# A minibinder for the dsRNA-binding fold of rice Dicer homolog 4

A phenylalanine on a loop of the target is the landmark of this site, with side chains from two binder helices gathered around it. The target is the Dicer dsRNA-binding fold domain of endoribonuclease Dicer homolog 4 from Oryza sativa subsp. japonica, and the binder is an 84-residue miniprotein.

Target sequence: SVSLLHCYCDNLPRDMFFTPSPVFFYIDGIEGIICRLILPPNAAFRQADGQPCLSKDEAKRDACLKACVKLHKLGALTDFLLPGPGSRKNK

Starting binder: SDAGLSPGERERRAIARSKRDAIDALRAALVSPMREAKRPGVSVILDEDMVRWLRNSLATIRSFDRRAFNELFEIYEFVMANHN

Predicted structure:
């Protein structure tokens, strides 16, 4: 979900000049609206696209769901759906 | 790795990594919508929180790297001029 993805990013290491956060934008084309999310550089992967949807809200939920599924498959989430040792690419 | 470095050297390296990460994060967040905005047949729409994040990130980078700020601000201006 959108909330889970924000939680994941909030628990990534942060620094004086770098506060990890997901960002979202929408690509509105012939096939519908696709939400692209971009993850912080210290996340387990860099970006994900959802499938085309009829609204921005649906597109955002789909992109976040796909990102959370991918985080789970990569072993980047703990049993409580928070970042674990496998979630970081760099410190 | 930072193994074998003094505490002062580790802090300087951590600060440099933090600055590089901030620049890399903003660049990734700008380049992706910039590339889509150049494609025919699509419209790019930024989430309101994303616009706020971009502005805050630019301000932060301006405080420590004016050359990176100038480069990234040009991309930002392109994206803002070409989104809905």
């Amino acid at each position: 979900s959108v909330s889970l993805l924000h939680c994941y990013c909030d628990n990534l290491p942060r620094d004086m000049f770098f506060t990890p956060s997901p960002v979202f934008f929408y690509i509105d084309g012939i096939e519908g609206i696709i939400c692209r999310l971009i993850l912080p550089p210290n996340a387990a992967f860099r970006q994900a696209d959802g499938q085309p949807c009829l609204s921005k809200d649906e597109a955002k939920r789909d992109a976040c769901l796909k990102a959370c599924v991918k985080l789970h498959k990569l072993g980047a989430l703990t049993d409580f759906l928070l970042p674990g040792p496998g979630s970081r690419k760099n410190k | 790795s930072d193994a074998g470095l003094s505490p002062g050297e580790r802090e300087r390296r951590a600060i440099a990594r933090s600055k590089r990460d901030a620049i890399d994060a903003l660049r990734a967040a700008l380049v992706s919508p910039m590339r889509e905005a150049k494609r025919p047949g699509v419209s790019v729409i930024l989430d309101e929180d994303m616009v706020r994040w971009l502005r805050n990130s630019l301000a932060t980078i301006r405080s420590f790297d004016r050359r990176a700020f100038n480069e990234l601000f040009e991309i930002y201006e392109f994206v803002m001029a070409n989104h809905n």

All structures and changes in binding described here are computed, not measured.

That phenylalanine, F17, initially meets binder residues I15, S18, K19 and A22 on helix 1, and T60 and F64 on helix 2. Elsewhere, a short binder strand pairs with the backbone of target Y26 and D28, while nearby side chains cover target V23, F25 and I27. Each variant is made from the best design so far, the reference, and compared with it.

## The face of the target sheet

A28->L in helix 1 and V42->H in the loop before the binder strand are predicted to leave binding about the same. The alanine only grazes target I38, whereas leucine reaches target R46, and histidine lies against target I27 just as valine does. A backbone hydrogen bond from binder D47 to target F24 disappears, perhaps offsetting any gain. Neither mutation is kept.

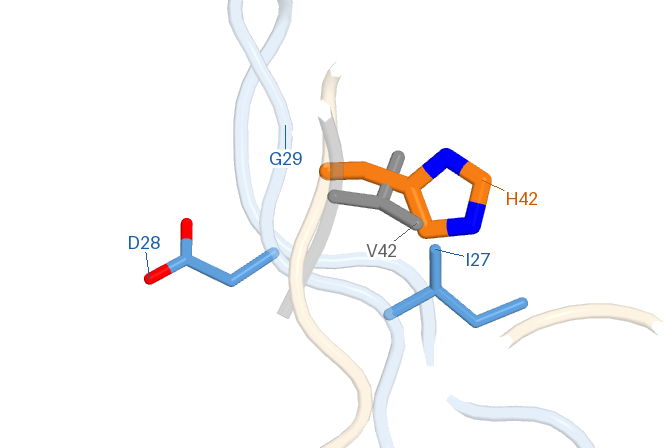
V42->H beside target I27, D28 and G29, with the old side chain gray, the new one orange and target residues blue. These views use one predicted model apiece and draw its polar contacts as dashes; only those that persist from model to model count as bonds in the text.

E36->Q, in helix 1, is predicted to improve binding. Glutamate forms a salt bridge with target R36 and touches target I27; glutamine gives up the bridge and lies across target F25 and I27. A neutral amide may cost less to shield from water beside these hydrophobic residues than a carboxylate does. This variant becomes the reference.

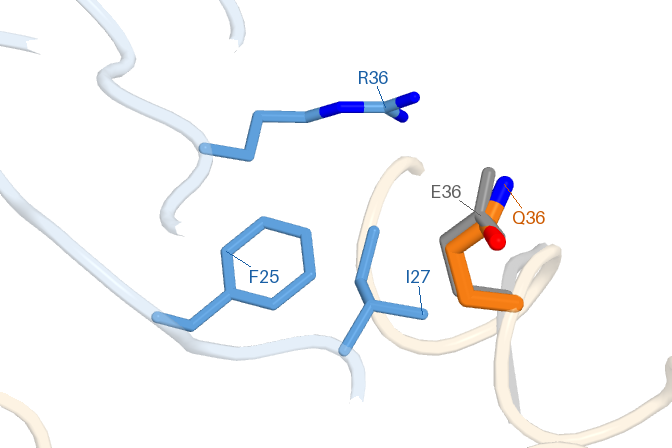
E36->Q with target F25, I27 and R36.

## Helix 1 and the target loops

With S18->N and D21->I in helix 1 and D47->V after the strand, the design is expected to be a far weaker binder. In the reference, S18 hydrogen-bonds to the backbone of target F17 and F18, D21 rests on target F18 and P41, and D47 brushes target Y26. The variant cannot be placed reliably on the target, so there are no new contacts to interpret, and it is dropped.

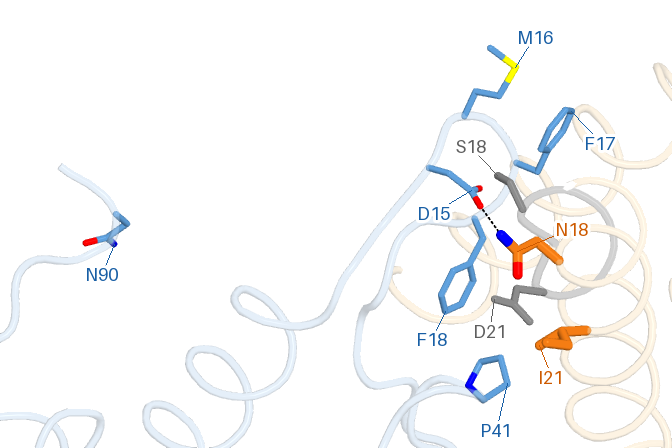
S18->N and D21->I with target D15, F17, F18 and P41.

The helix 1 mutations R20->Q, A22->S and P33->I make no appreciable difference to predicted binding. Glutamine loses the arginine's hydrogen bond to the backbone of target K91. Serine, like alanine, only skims target F17 and F18, and isoleucine takes the proline's place on target F25. The interface is largely preserved, and the reference stands.

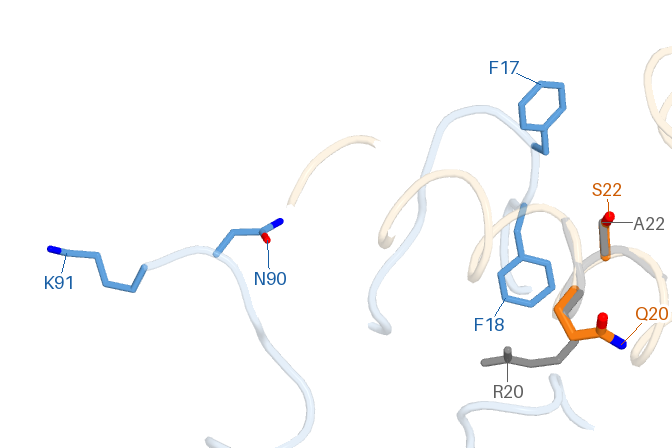
A22->S and R20->Q with target F17, F18, N90 and K91.

On its own, A22->S is predicted to impair binding. Here serine goes beyond the alanine's light touch, contacting target F17 and hydrogen-bonding to its backbone. However, binder S18 loses its bond to target F18 and binder D21 leaves target P41, so the new bond may come at its neighbours' expense. The reference keeps alanine.

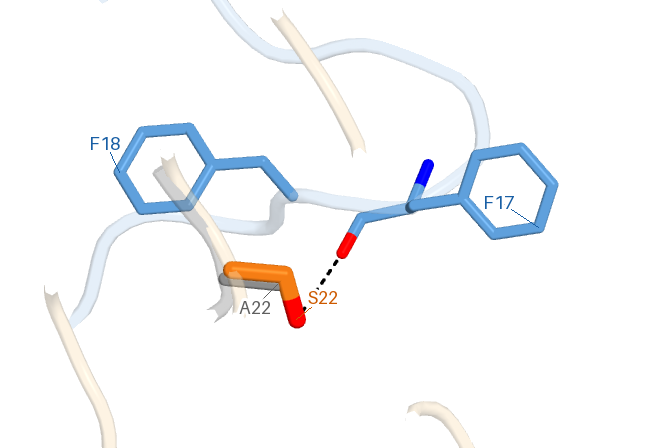
A22->S beside target F17 and F18.

Combining R20->W, A25->I and P33->W along helix 1 is expected to give a much weaker binder. W20 trades the bond to target K91 for a glancing contact with target P41, I25 extends from P41 to target V23 and I38, and W33 stays on target F25. Meanwhile binder Q36 comes off F25 and binder V42 off target I27. The added bulk may disturb how the helix sits, and the set is discarded.

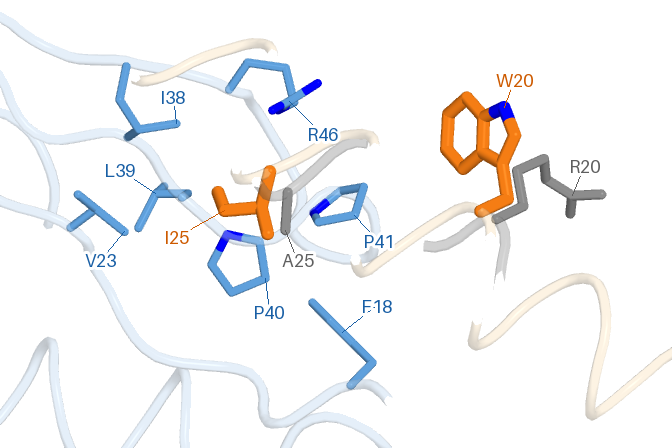
A25->I and R20->W with target F18, V23, I38 and P41.

## The binder strand and helix 2

I45->F in the strand and F64->W in helix 2 are predicted to improve binding slightly. Position 45 keeps its backbone bond and contact with target Y26, and the ring also reaches target K56. Tryptophan replaces phenylalanine against target F17. Either larger aromatic surface could help, although binder S18 loses its backbone bonds to the target loop. Both mutations enter the reference.

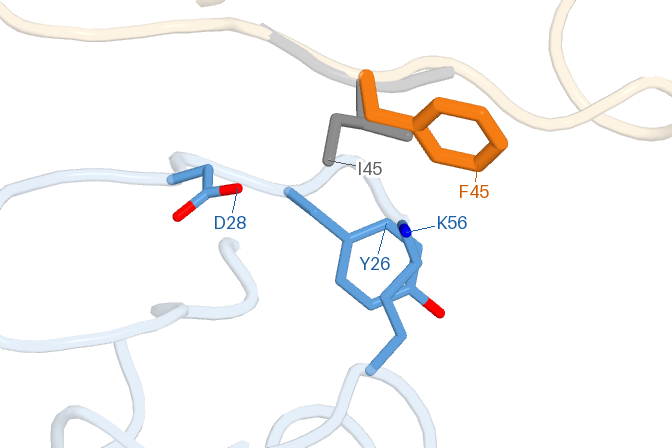
I45->F with target Y26, D28 and K56.

A variant with D21->N, Q36->E and F45->I is expected to bind about as well as the reference. Asparagine keeps the aspartate's contacts with target F18 and P41, and glutamate exchanges target F25 for the salt bridge to target R36. Isoleucine preserves the strand pairing but leans on target D28 instead of Y26 and K56. Opposing effects could be cancelling, and nothing is carried forward.

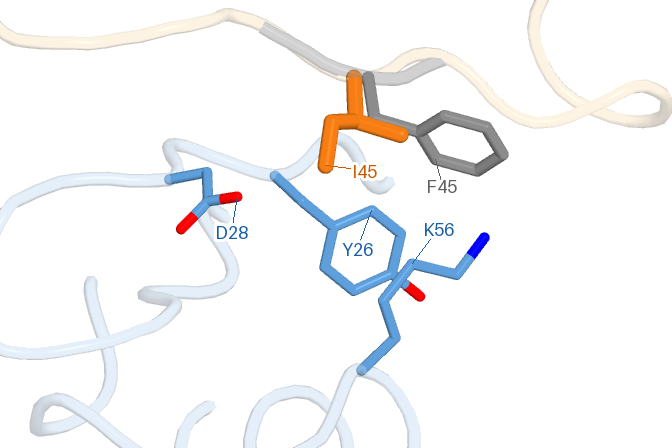
F45->I with target Y26, D28 and K56.

M50->A in helix 2, with D65->N in the following loop, is predicted to impair binding severely. Methionine covers target V23 and F25, whereas alanine scarcely reaches target V23 and F24. Position 65 has no lasting target contact in either form. Lost hydrophobic packing is the likelier cause, though the pair does not isolate it, and both are rejected.

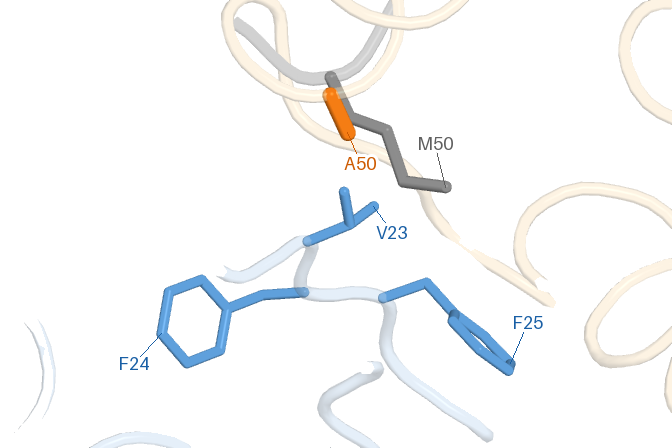
M50->A with target V23, F24 and F25.

P33->V, V44->M in the strand and W53->R in helix 2 yield what is expected to be a far weaker binder. Valine 33 still meets target F25, but position 44 shifts from that ring to target I27. Arginine replaces the tryptophan's packing on target V23 with hydrogen bonds to target S21 and the P22 backbone, and binder S32 loses target F25 and R36. Polar bonds may be poor compensation for hydrophobic cover here. The reference is unchanged.

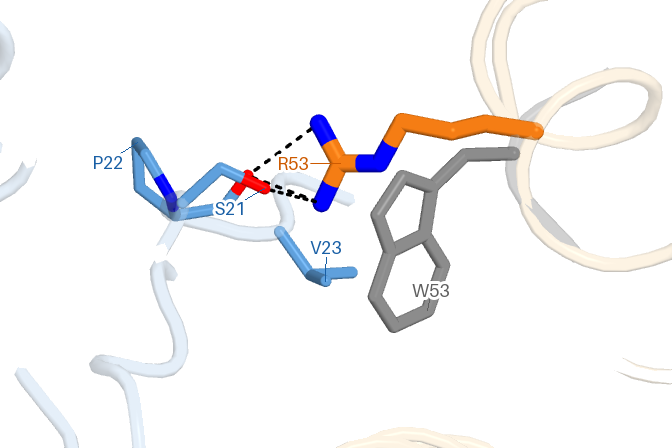
W53->R with target S21, P22 and V23.

## Across the sheet and the F17 loop

Q36->E alone is predicted to impair binding greatly, so glutamine stays. The salt bridge to target R36 returns, again at the cost of target F25. Further along the helix, binder D21 leaves target F18 and P41 and sits near the like-charged target D15. The earlier variant that tolerates this mutation also has a neutral N21, which may avoid that repulsion, though its I45 could matter too.

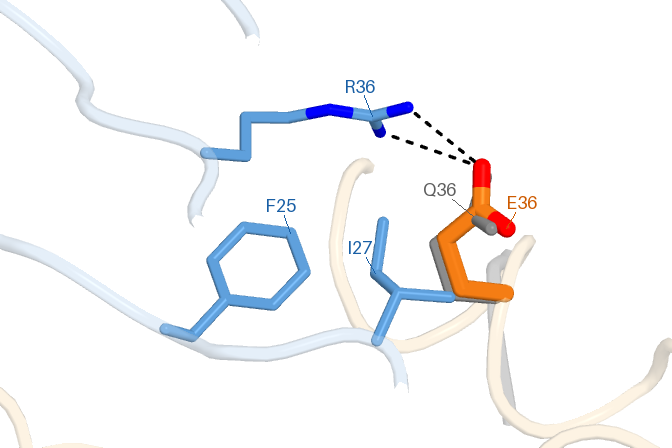
Q36->E with target F25, I27 and R36.

Pairing A22->S with V51->I in helix 2 is expected to make a much weaker binder. Serine settles against target F18, which alanine only skims, while neither residue at 51 steadily touches the target. Binder D21 loses F18, and binder Q36 and V44 both lose target F25. These scattered losses suggest a shifted fit but do not show which mutation causes it. Neither is retained.

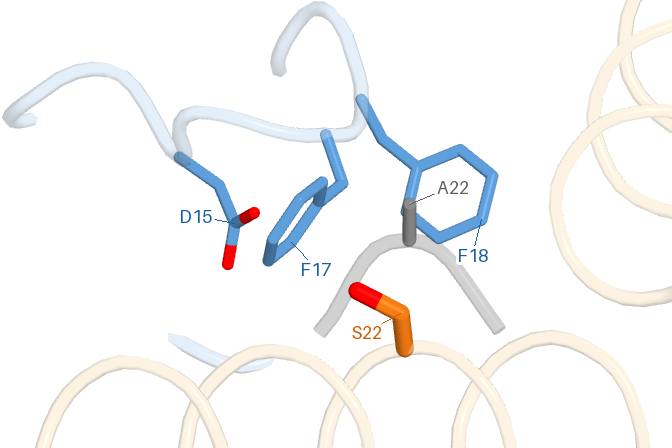
A22->S with target D15, F17 and F18.

Together, A22->L, L46->Y just after the strand, and W64->V are predicted to impair binding sharply. Leucine 22 gains a firmer contact with target F18, and tyrosine 46 stays on target F25. Valine 64 loses the tryptophan's contact with target F17, which binder S18 and K19 also release. Although binder E11 now touches that ring, losing its usual surroundings plausibly explains the result. The variant is set aside.

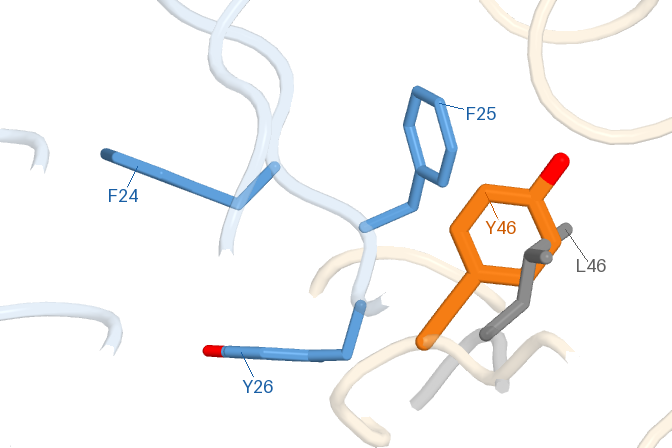
L46->Y with target F24, F25 and Y26.

With A22->S, P33->I and F45->I, the design is expected to be a slightly stronger binder. Serine adds a hydrogen bond to the backbone of target F17, I33 keeps the contact with target F25, and I45 holds the strand pairing while moving from target Y26 and K56 to D28. Binder Q36 also gains target R36, and binder V42 regains target I27. Both variants that tolerate S22 contain I33, hinting that the two work together. All three mutations pass into the reference.

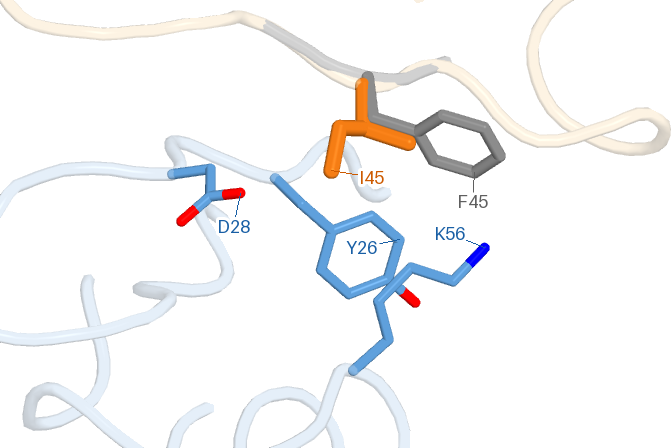
F45->I beside target Y26, D28 and K56.

R17->M, S18->M and S22->I, all in helix 1, are predicted to impair binding heavily. Position 17 makes no stable target contact either way. The serines' hydrogen bonds, from 18 to target D15 and from 22 to the target F17 backbone, give way to contacts with target M16, and binder I15 and K19 lose F17. The larger hydrophobic side chains appear to displace the helix along the loop, and they are not adopted.

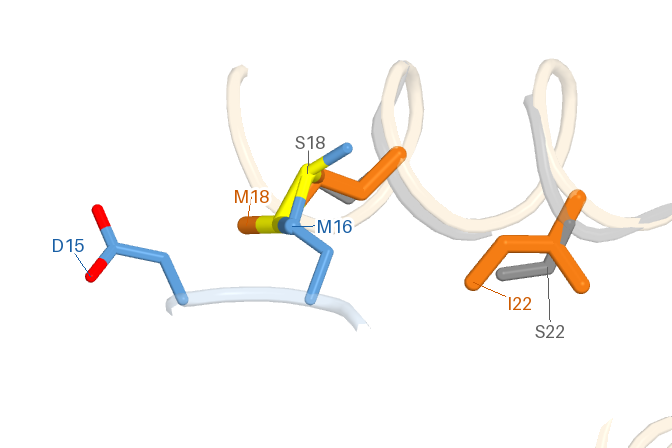
S18->M and S22->I with target D15 and M16, the old binder laid onto the new pose.

## The whole interface

The best design carries A22->S, P33->I, E36->Q and F64->W. It is expected to be a far stronger binder than the starting design, and its interface is modelled with confidence.

Final binder: SDAGLSPGERERRAIARSKRDSIDALRAALVSIMRQAKRPGVSVILDEDMVRWLRNSLATIRSWDRRAFNELFEIYEFVMANHN

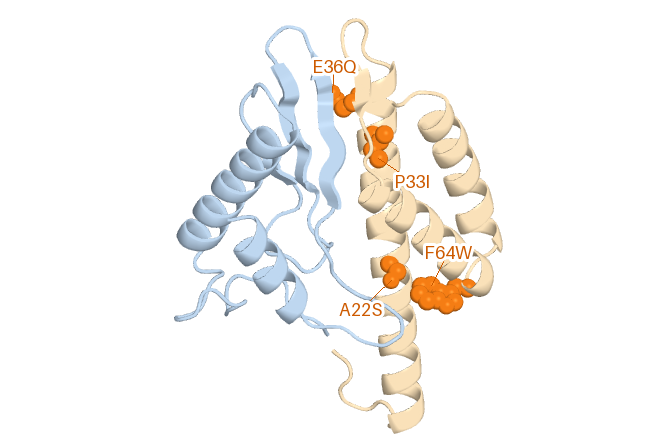
The final complex, with the target pale blue, the binder pale orange and side chains that differ from the start as orange spheres.

The predictions favor a binder that surrounds target F17 with I15, S18, K19 and a large aromatic residue at 64. They favor a small polar residue at binder position 18 and a small one at 22, where serine is acceptable only in some combinations. On the target sheet, they favor backbone pairing through binder positions 43 and 45, with either isoleucine or phenylalanine at 45. They also favor hydrophobic cover, from binder M50 and W53 over target V23 and from binder I33, V44 and L46 over target F25.

The best isolated preference is for glutamine over glutamate at binder position 36, even though glutamate offers a salt bridge. The remaining cautions come from combined mutations and are less certain: the predictions disfavor shrinking binder residues 50 or 64, placing a charge at 53, and crowding helix 1 with bulky side chains where it faces the target loops.